# Minibinder variants against general stress protein 26

The site on general stress protein 26 from Nitrosospira posed a mixed chemical problem. It was a broad surface built mostly of strands, where a binder had to cover methionines and aromatic rings while accommodating the charged side chains among them. All structures and outcomes here were computed, and none was measured.

Target sequence (possibly one domain of the protein): MQIEEQHDAALKKVAEMVGDTKFAMLTIMERDGTLRSRPMSTMQLDADGNLWFFTSQSSLKFVEGQRQWQVNLCYVRTDKQDCLSISGSAQFVHDNEKMKDLWTPEIKSWFPNGLDDPDLTLLKVSIVEAEYWDGPR

Starting 80-residue minibinder: GKYLDEDDPLFRAVVADGGLSMFRIMEEAMREVAAGVDLRALSQAEQSRLLKRVHREFVERYMAEGFGGADVSYILPIRS

In silico complex, binder last:
């Protein structure tokens, strides 16, 4: 996971919690009129406040006719009993150089055809708002 | 199930890491918030607000099962 330096205090807090969490839950509105949630592995938080994920483009069934979608990401630290909720705008990004930069051998266990898979792409989530809850001590 | 994709390869990895209760609680939150709502009729602003409510409902349930509640600490507006 690549966490680039953040200068905004809110994004520094996001970076701390994201960097300490193995999986996020992505919740979307699907084209069939349902909510669906799935786990995602965060590959990067970039310096501009975007979260980057590998995904199967065919498995994310966003509403058609749009290039950007409202999404929510939830990070839960089970050992610390705290949660982060991120509201963001998602888009697919087909960028082979970015995909090579973010690639790790662990990703092959989830995407066995690797970088040559035409269904493999990046999801970029531009963070709009974050909310967090501290657990009791 | 309707709200979760159990065939997702990451789903099995999270379950192996002990996250099954997190999935169950998220499903309960989604069902509660989506009850009686025509999701296809929502504007983008309404969609964002509804998605936030899903995660607030999730947090409330998750913290109640573990700790009897949670402190709401901060809303961090981040704008491009």
């Amino acid at each position: 996971m690549q966490i680039e330096e953040q200068h905004d205090a809110a994004l520094k807090k996001v970076a701390e919690m994201v960097g300490d969490t193995k999986f996020a839950m992505l919740t979307i509105m699907e084209r069939d009129g349902t909510l669906r949630s799935r786990p995602m592995s965060t590959m990067q938080l970039d310096a501009d406040g975007n979260l980057w994920f590998f995904t199967s483009q065919s498995s994310l069934k966003f509403v058609e006719g749009q290039r950007q979608w409202q999404v929510n990401l939830c990070y839960v630290r089970t050992d610390k009993q705290d949660c982060l909720s991120i509201s963001g705008s998602a888009q697919f990004v087909h960028d082979n150089e970015k995909m090579k930069d973010l690639w790790t051998p662990e990703i092959k266990s989830w995407f066995p055809n690797g970088l040559d898979d035409p269904d493999l792409t990046l999801l970029k989530v531009s963070i709009v708002e974050a909310e967090y809850w501290d657990g009791p001590r | 199930g309707k709200y979760l994709d159990e065939d997702d390869p990451l789903f099995r990895a999270v379950v192996a890491d002990g996250g099954l209760s997190m999935f169950r609680i998220m499903e309960e939150a989604m069902r509660e918030v989506a009850a009686g709502v025509d999701l296809r009729a929502l504007s983008q602003a309404e969609q964002s607000r509804l998605l936030k409510r899903v995660h607030r409902e999730f947090v409330e349930r998750y913290m109640a099962e573990g700790f009897g509640g949670a402190d709401v600490s901060y809303i961090l507006p981040i704008r491009s």

A script chose the replacements. Each candidate was built on and compared with the baseline, the best design up to that point. Replaced positions are always the binder's, and the residues they contact are the target's.

## Candidate 1

The replacements were L to H at position 39 and L to H at position 51. Loop residue L39 had rested on target G33, T34 and L35, and L51, in helix 3, on T27, Q70 and V71.

With both applied, predicted binding went down, and the baseline stayed. H39 hydrogen-bonded to the target's G33 backbone, while H51 met L35, Q70, V71 and N72. Burying polar rings in place of leucines may have cost more than these contacts repaid.

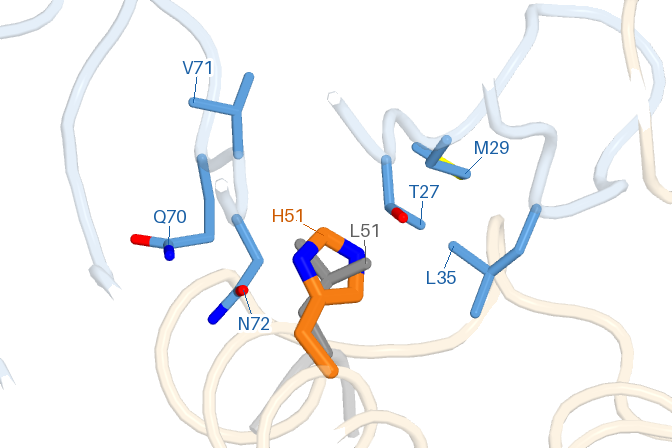
L to H at position 51, with the old side chain gray, the new one orange and target residues, including T27, Q70 and V71, blue. These views use one predicted model apiece and draw its polar contacts as dashes; some don't hold up in repeat predictions, and the text doesn't count them.

## Candidate 2

This candidate combined D to S at position 5 with Y to F at position 62. D5, in the opening loop, had formed a salt bridge with target R38, and Y62, in helix 3, had touched V76.

In the model, the binder plausibly bound about as well, and neither replacement was kept. S5 hydrogen-bonded to target R38 and the S37 backbone, perhaps offsetting the lost charge pair. F62 still covered V76, suggesting that the hydroxyl was dispensable.

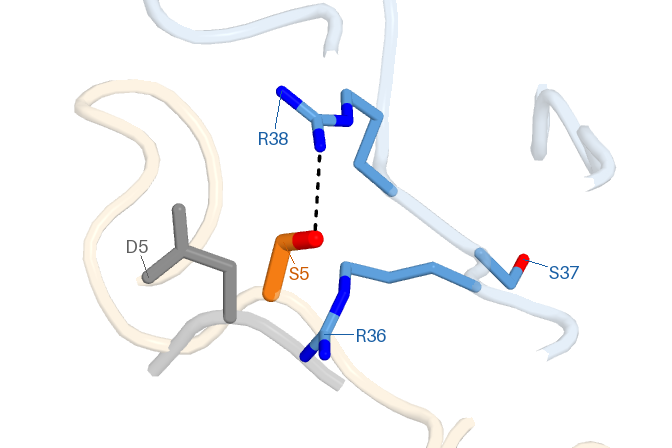
D to S at position 5, beside target R36, S37 and R38.

## Candidate 3

Next came L to N at position 51 and L to W at position 76. L51 had sat against target T27, Q70 and V71, while L76, in the binder's strand, had grazed A10, E129 and A130.

The pair lowered predicted affinity and was dropped. N51 contacted only target N72, and W76 remained peripheral. As in candidate 1, a polar residue at position 51 was a likely cause, though it was never tested alone.

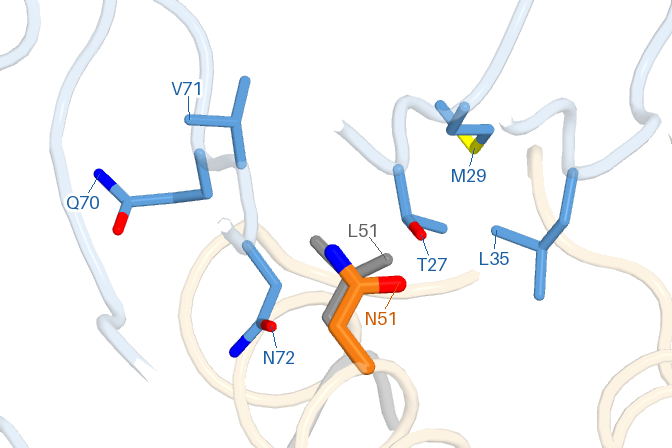
L to N at position 51, with target T27, Q70, V71 and N72.

## Candidate 4

A to M at position 34 accompanied R to Q at position 40. A34, in helix 2, had scarcely reached target L35, and loop residue R40 had leaned on G33.

When these were applied, computed binding stayed about flat, and the baseline stood. M34 settled against target L35, but Q40 only brushed R31 and G33, and binder D8 lost its salt bridge to R38. Gains and losses may have cancelled.

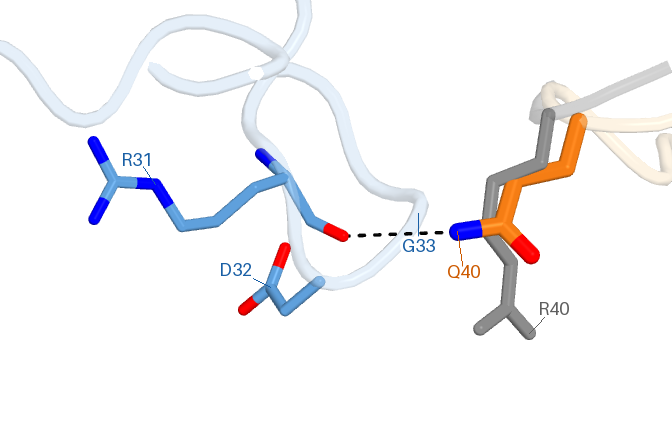
R to Q at position 40, near target R31, D32 and G33.

## Candidate 5

Both replacements lay in loops: L to K at position 42 and I to Y at position 78. L42 had skimmed target M29, and I78 had rested on A10.

With these in place, the binder was expected to bind worse, and both were discarded. K42 had no lasting contact, and Y78 left A10 and merely grazed V128. Losing aliphatic contact at either site could explain this.

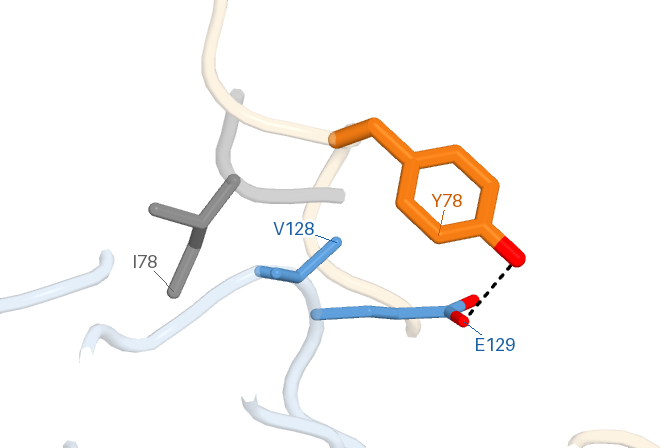
I to Y at position 78, near target V128 and E129, with the old binder overlaid on the new pose.

## Candidate 6

K to Q at position 2 was paired with V to L at position 72. K2 had hydrogen-bonded through its backbone to target R36, and V72, in the strand, had touched W133.

Together they raised predicted affinity and entered the baseline. Q2 kept the backbone bond, while L72 reached target E131 as well as W133. Binder Y74 gained contact with K13, and binder R79 paired backbones with V128. The binder's tail may have seated better, although neither replacement could be credited alone.

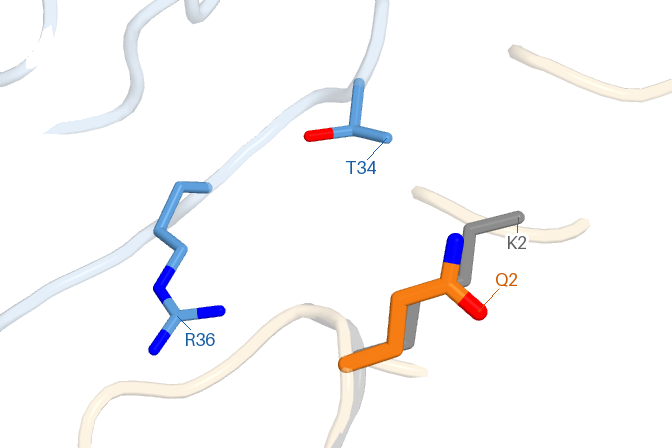
K to Q at position 2, beside target T34 and R36.

## Candidate 7

The replacements were Y to R at position 3 and S to D at position 73. Y3 had touched target L35 and paired backbones with S37, while S73 had paired with Y132.

Once they were applied, modelled binding stayed roughly level, so neither was retained. R3 lost its contacts and approached the like-charged target R36. D73 kept its backbone bond but lay against acidic D134. Solvent may have softened these repulsions; the contacts alone did not explain the tolerance.

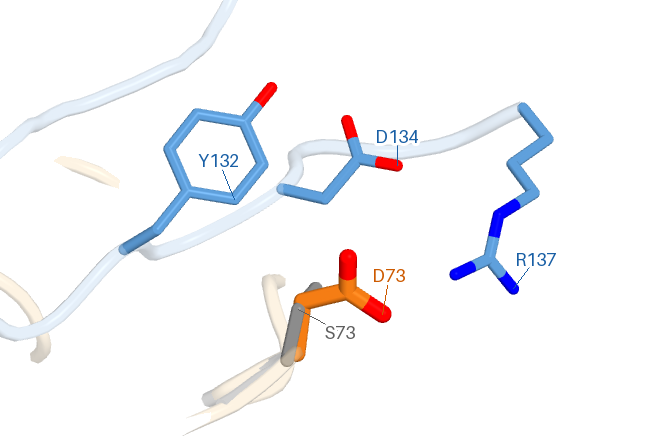
S to D at position 73, with target Y132, D134 and R137.

## Candidate 8

This candidate carried A to W at position 34 and E to L at position 60. These helical residues had only brushed target L35 and W133, respectively.

The binder was predicted to bind much the same, leaving the baseline unchanged. W34 lay on target T34 and L60 on W133, but binder M22 lost V76 and binder M30 lost R36. The larger nonpolar surface seemingly traded one set of contacts for another.

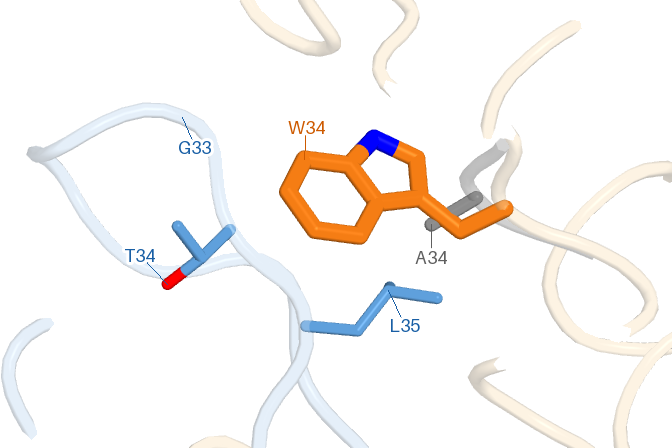
A to W at position 34, near target G33, T34 and L35.

## Candidate 9

Helix 3 received F to V at position 58 and F to V at position 67. F58 had covered target C74 and V76, and F67 had touched T78, Q81 and P136.

The effect was lower computed affinity, and the baseline held. V58 made no stable contact, and V67 hardly reached Q81. Valine was probably too short to replace the rings, and it also suits helices less well.

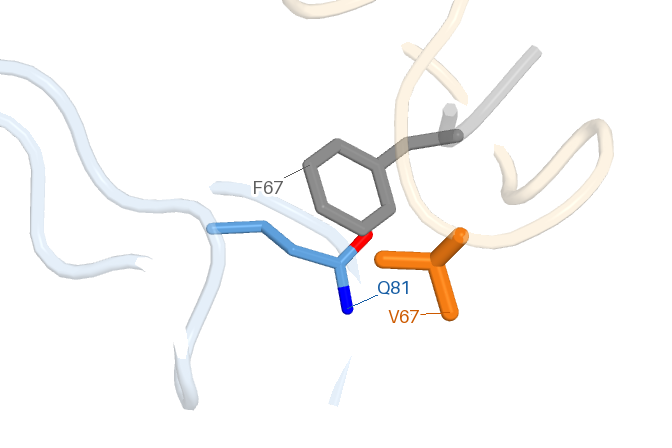
F to V at position 67, near target Q81, with the old binder overlaid on the new pose.

## Candidate 10

G to N at position 66 came with L to A at position 72. G66, late in helix 3, had lacked a regular partner, and L72 had touched target E131 and W133.

With both applied, predicted binding went up, making this the baseline. N66 only grazed target Q81. A72 exchanged its packing for a backbone hydrogen bond with D134, and binder D71 gained P136. The strand may have settled differently, but the two replacements were not separated.

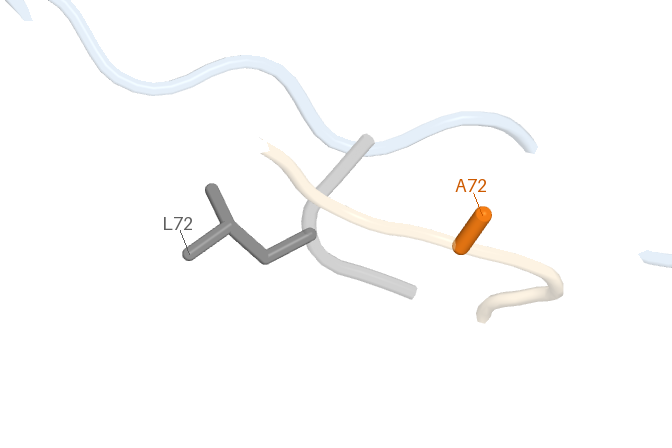
L to A at position 72, with the old binder overlaid on the new pose and no target residue near enough to draw.

## Candidate 11

The opening loop received G to S at position 1 and D to S at position 8. G1 had skimmed target R36, and D8 had formed a salt bridge with R38.

In the model, this binder plausibly bound better, and both serines were carried forward. S1 stayed marginal, while S8 rested on R38. Binder D5 paired backbones with target S37, and binder P9 reached F111. A reseated loop may have outweighed the lost salt bridge, with either serine responsible.

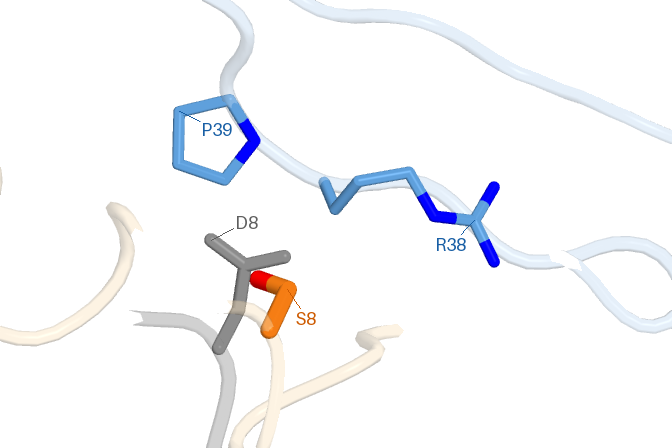
D to S at position 8, beside target R38 and P39.

## Candidate 12

Next came Y to E at position 3 and D to Y at position 5. Both old residues had hydrogen-bonded to the target's S37 backbone, and D5 had also formed a salt bridge with R38.

The pair reduced expected affinity and was set aside. Neither new residue held a contact, and binder Q2, S8 and P9 each lost an interaction. The opening loop had probably loosened from the target.

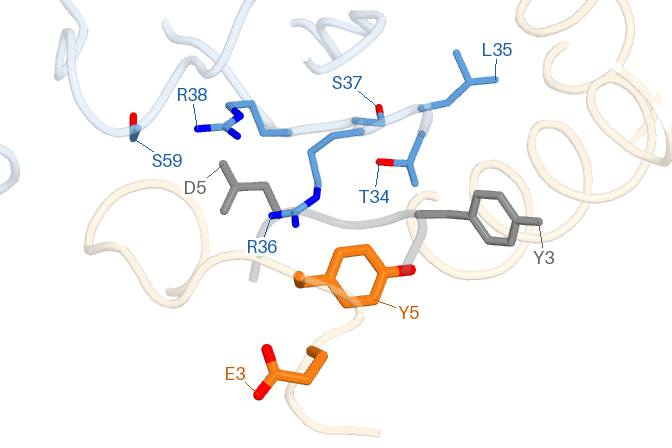
D to Y at position 5 and Y to E at position 3, with target L35, R36, S37 and R38.

## Candidate 13

D to R at position 5 accompanied V to Q at position 14. D5 had engaged target S37 and R38, while V14, in helix 1, had sat on F23 and P39.

When these were applied, modelled binding fell, and the baseline remained. R5 found no stable partner, and Q14 kept only target F23. Repulsion from R38 and an amide on a nonpolar patch were both plausible causes.

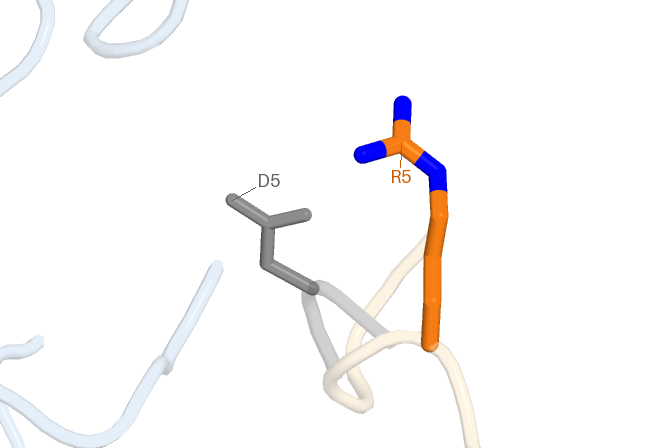
D to R at position 5, with the old binder overlaid on the new pose and no target residue near enough to draw.

## Candidate 14

The replacements were L to Y at position 10 and F to Y at position 67. L10, in helix 1, had nestled among target F23, P39, M40, S41 and W110, and F67 had touched T78 and Q81.

With these in place, the binder was expected to bind about equally well, and neither was adopted. Y10 kept all of leucine's partners, while Y67 met Q81 and P136. Both sites apparently had room for tyrosine.

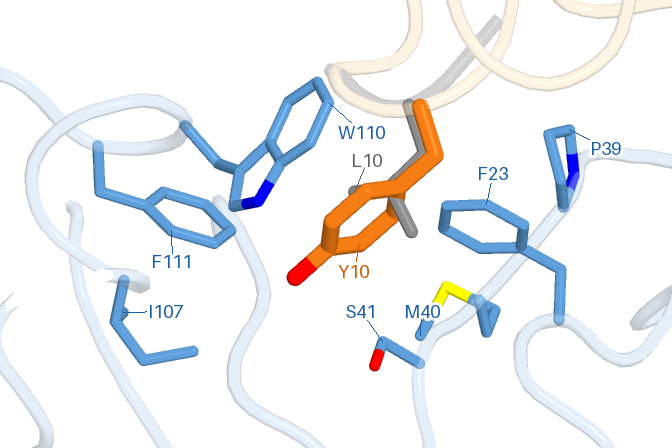
L to Y at position 10, among target F23, P39, M40 and W110.

## Candidate 15

G to N at position 69 was paired with S to T at position 73. G69, in the loop before the strand, had grazed target G135 and P136, and S73 had rested on W133.

Together they lowered predicted affinity and were dropped. Both new residues made only glancing contacts, and binder D71 lost its backbone bond with target D134. Losing glycine's flexibility or adding threonine's branch may have disturbed strand pairing.

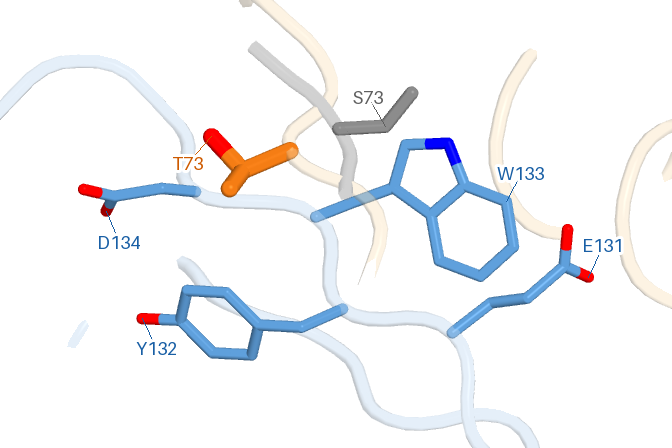
S to T at position 73, beside target E131, Y132, W133 and D134.

## Candidate 16

This candidate combined L to M at position 10 with V to I at position 59. L10 had occupied the patch around target F23 and W110, and V59, in helix 3, had touched C83 and W133.

With both applied, computed binding stayed about flat, and the baseline stood. M10 kept the same partners, and I59 added target C74 and S85, while binder I78 and R79 each lost a hydrogen bond. These conservative replacements probably preserved an already adequate fit.

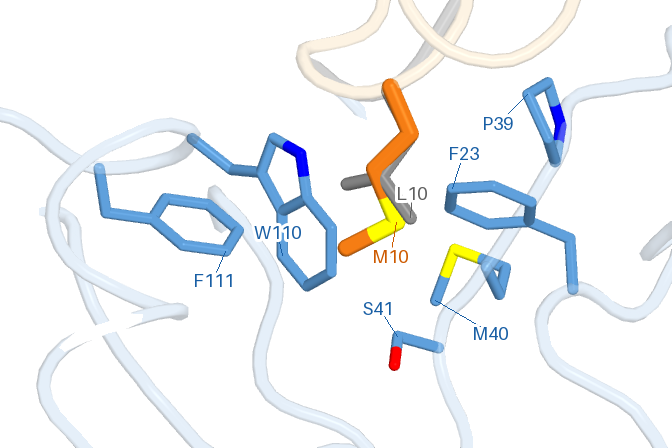
L to M at position 10, among target F23, P39, M40 and W110.

## Candidate 17

L to E at position 10 came with A to L at position 72. L10 had contacted target F23, P39, M40, S41 and W110, and A72 had paired backbones with D134.

The binder was predicted to bind worse, so neither was kept. E10 lost M40 and S41, while L72 gave up the backbone bond to touch E131 and W133. Since tyrosine and methionine had been tolerated at position 10, burying a charge was a likely penalty, but reversing the earlier replacement at position 72 may also have contributed.

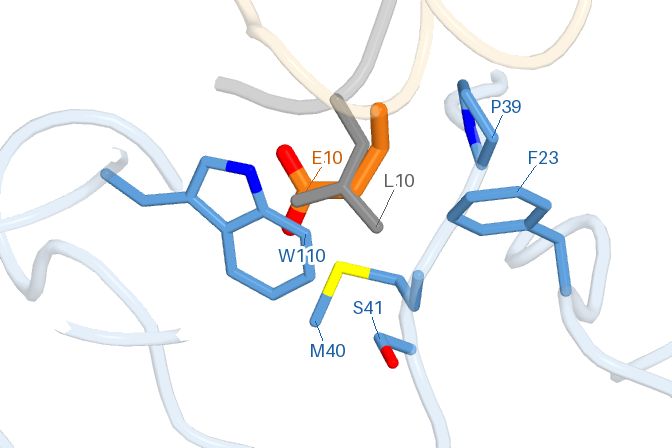
L to E at position 10, with target F23, P39, M40, S41 and W110.

## Final design

Candidate 11 was the best overall, ranking far above the start with a confidently predicted interface. It carried G to S at position 1, K to Q at position 2, D to S at position 8, G to N at position 66 and V to A at position 72.

Final sequence: SQYLDEDSPLFRAVVADGGLSMFRIMEEAMREVAAGVDLRALSQAEQSRLLKRVHREFVERYMAENFGGADASYILPIRS

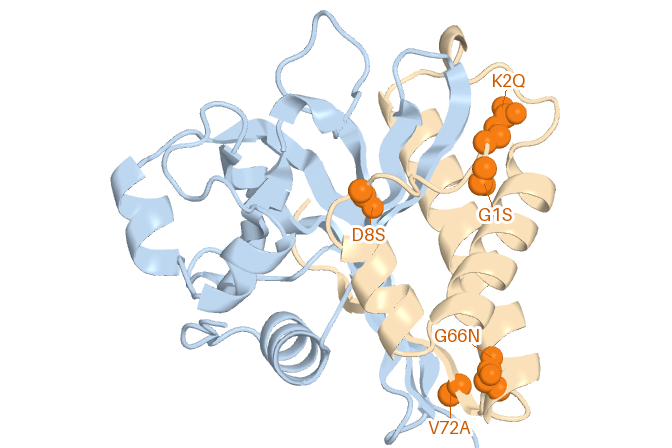
The final complex, with the target pale blue, the binder pale orange and side chains that differ from the start as orange spheres.

## What this target wants from a binder

The predictions favored a nonpolar core flanked by backbone hydrogen bonds, although paired replacements left each position's role an inference. Position 10 suited a bulky uncharged residue (leucine, methionine or tyrosine) against target F23, P39 and W110, with binder V14 alongside. Binder M22, F23 and M26, never varied, covered target M25. Leucines suited positions 39 and 51, valine or isoleucine position 59, and aromatic rings positions 58, 62 and 67. Binder K52, H55 and R56, also unvaried, made polar contacts with target E129, T27 and E131, respectively.

At the flanks, the models favored aspartate or serine at position 5, beside target S37 and R38. They also favored a tail, from position 71 to 79, that paired backbones along target V128 to D134, with alanine at position 72 in the best design. They argued against polar or charged residues on the nonpolar patches, shrinking the helix 3 rings, bulky residues at position 5, and replacements that disturbed backbone pairing at the entry to the strand.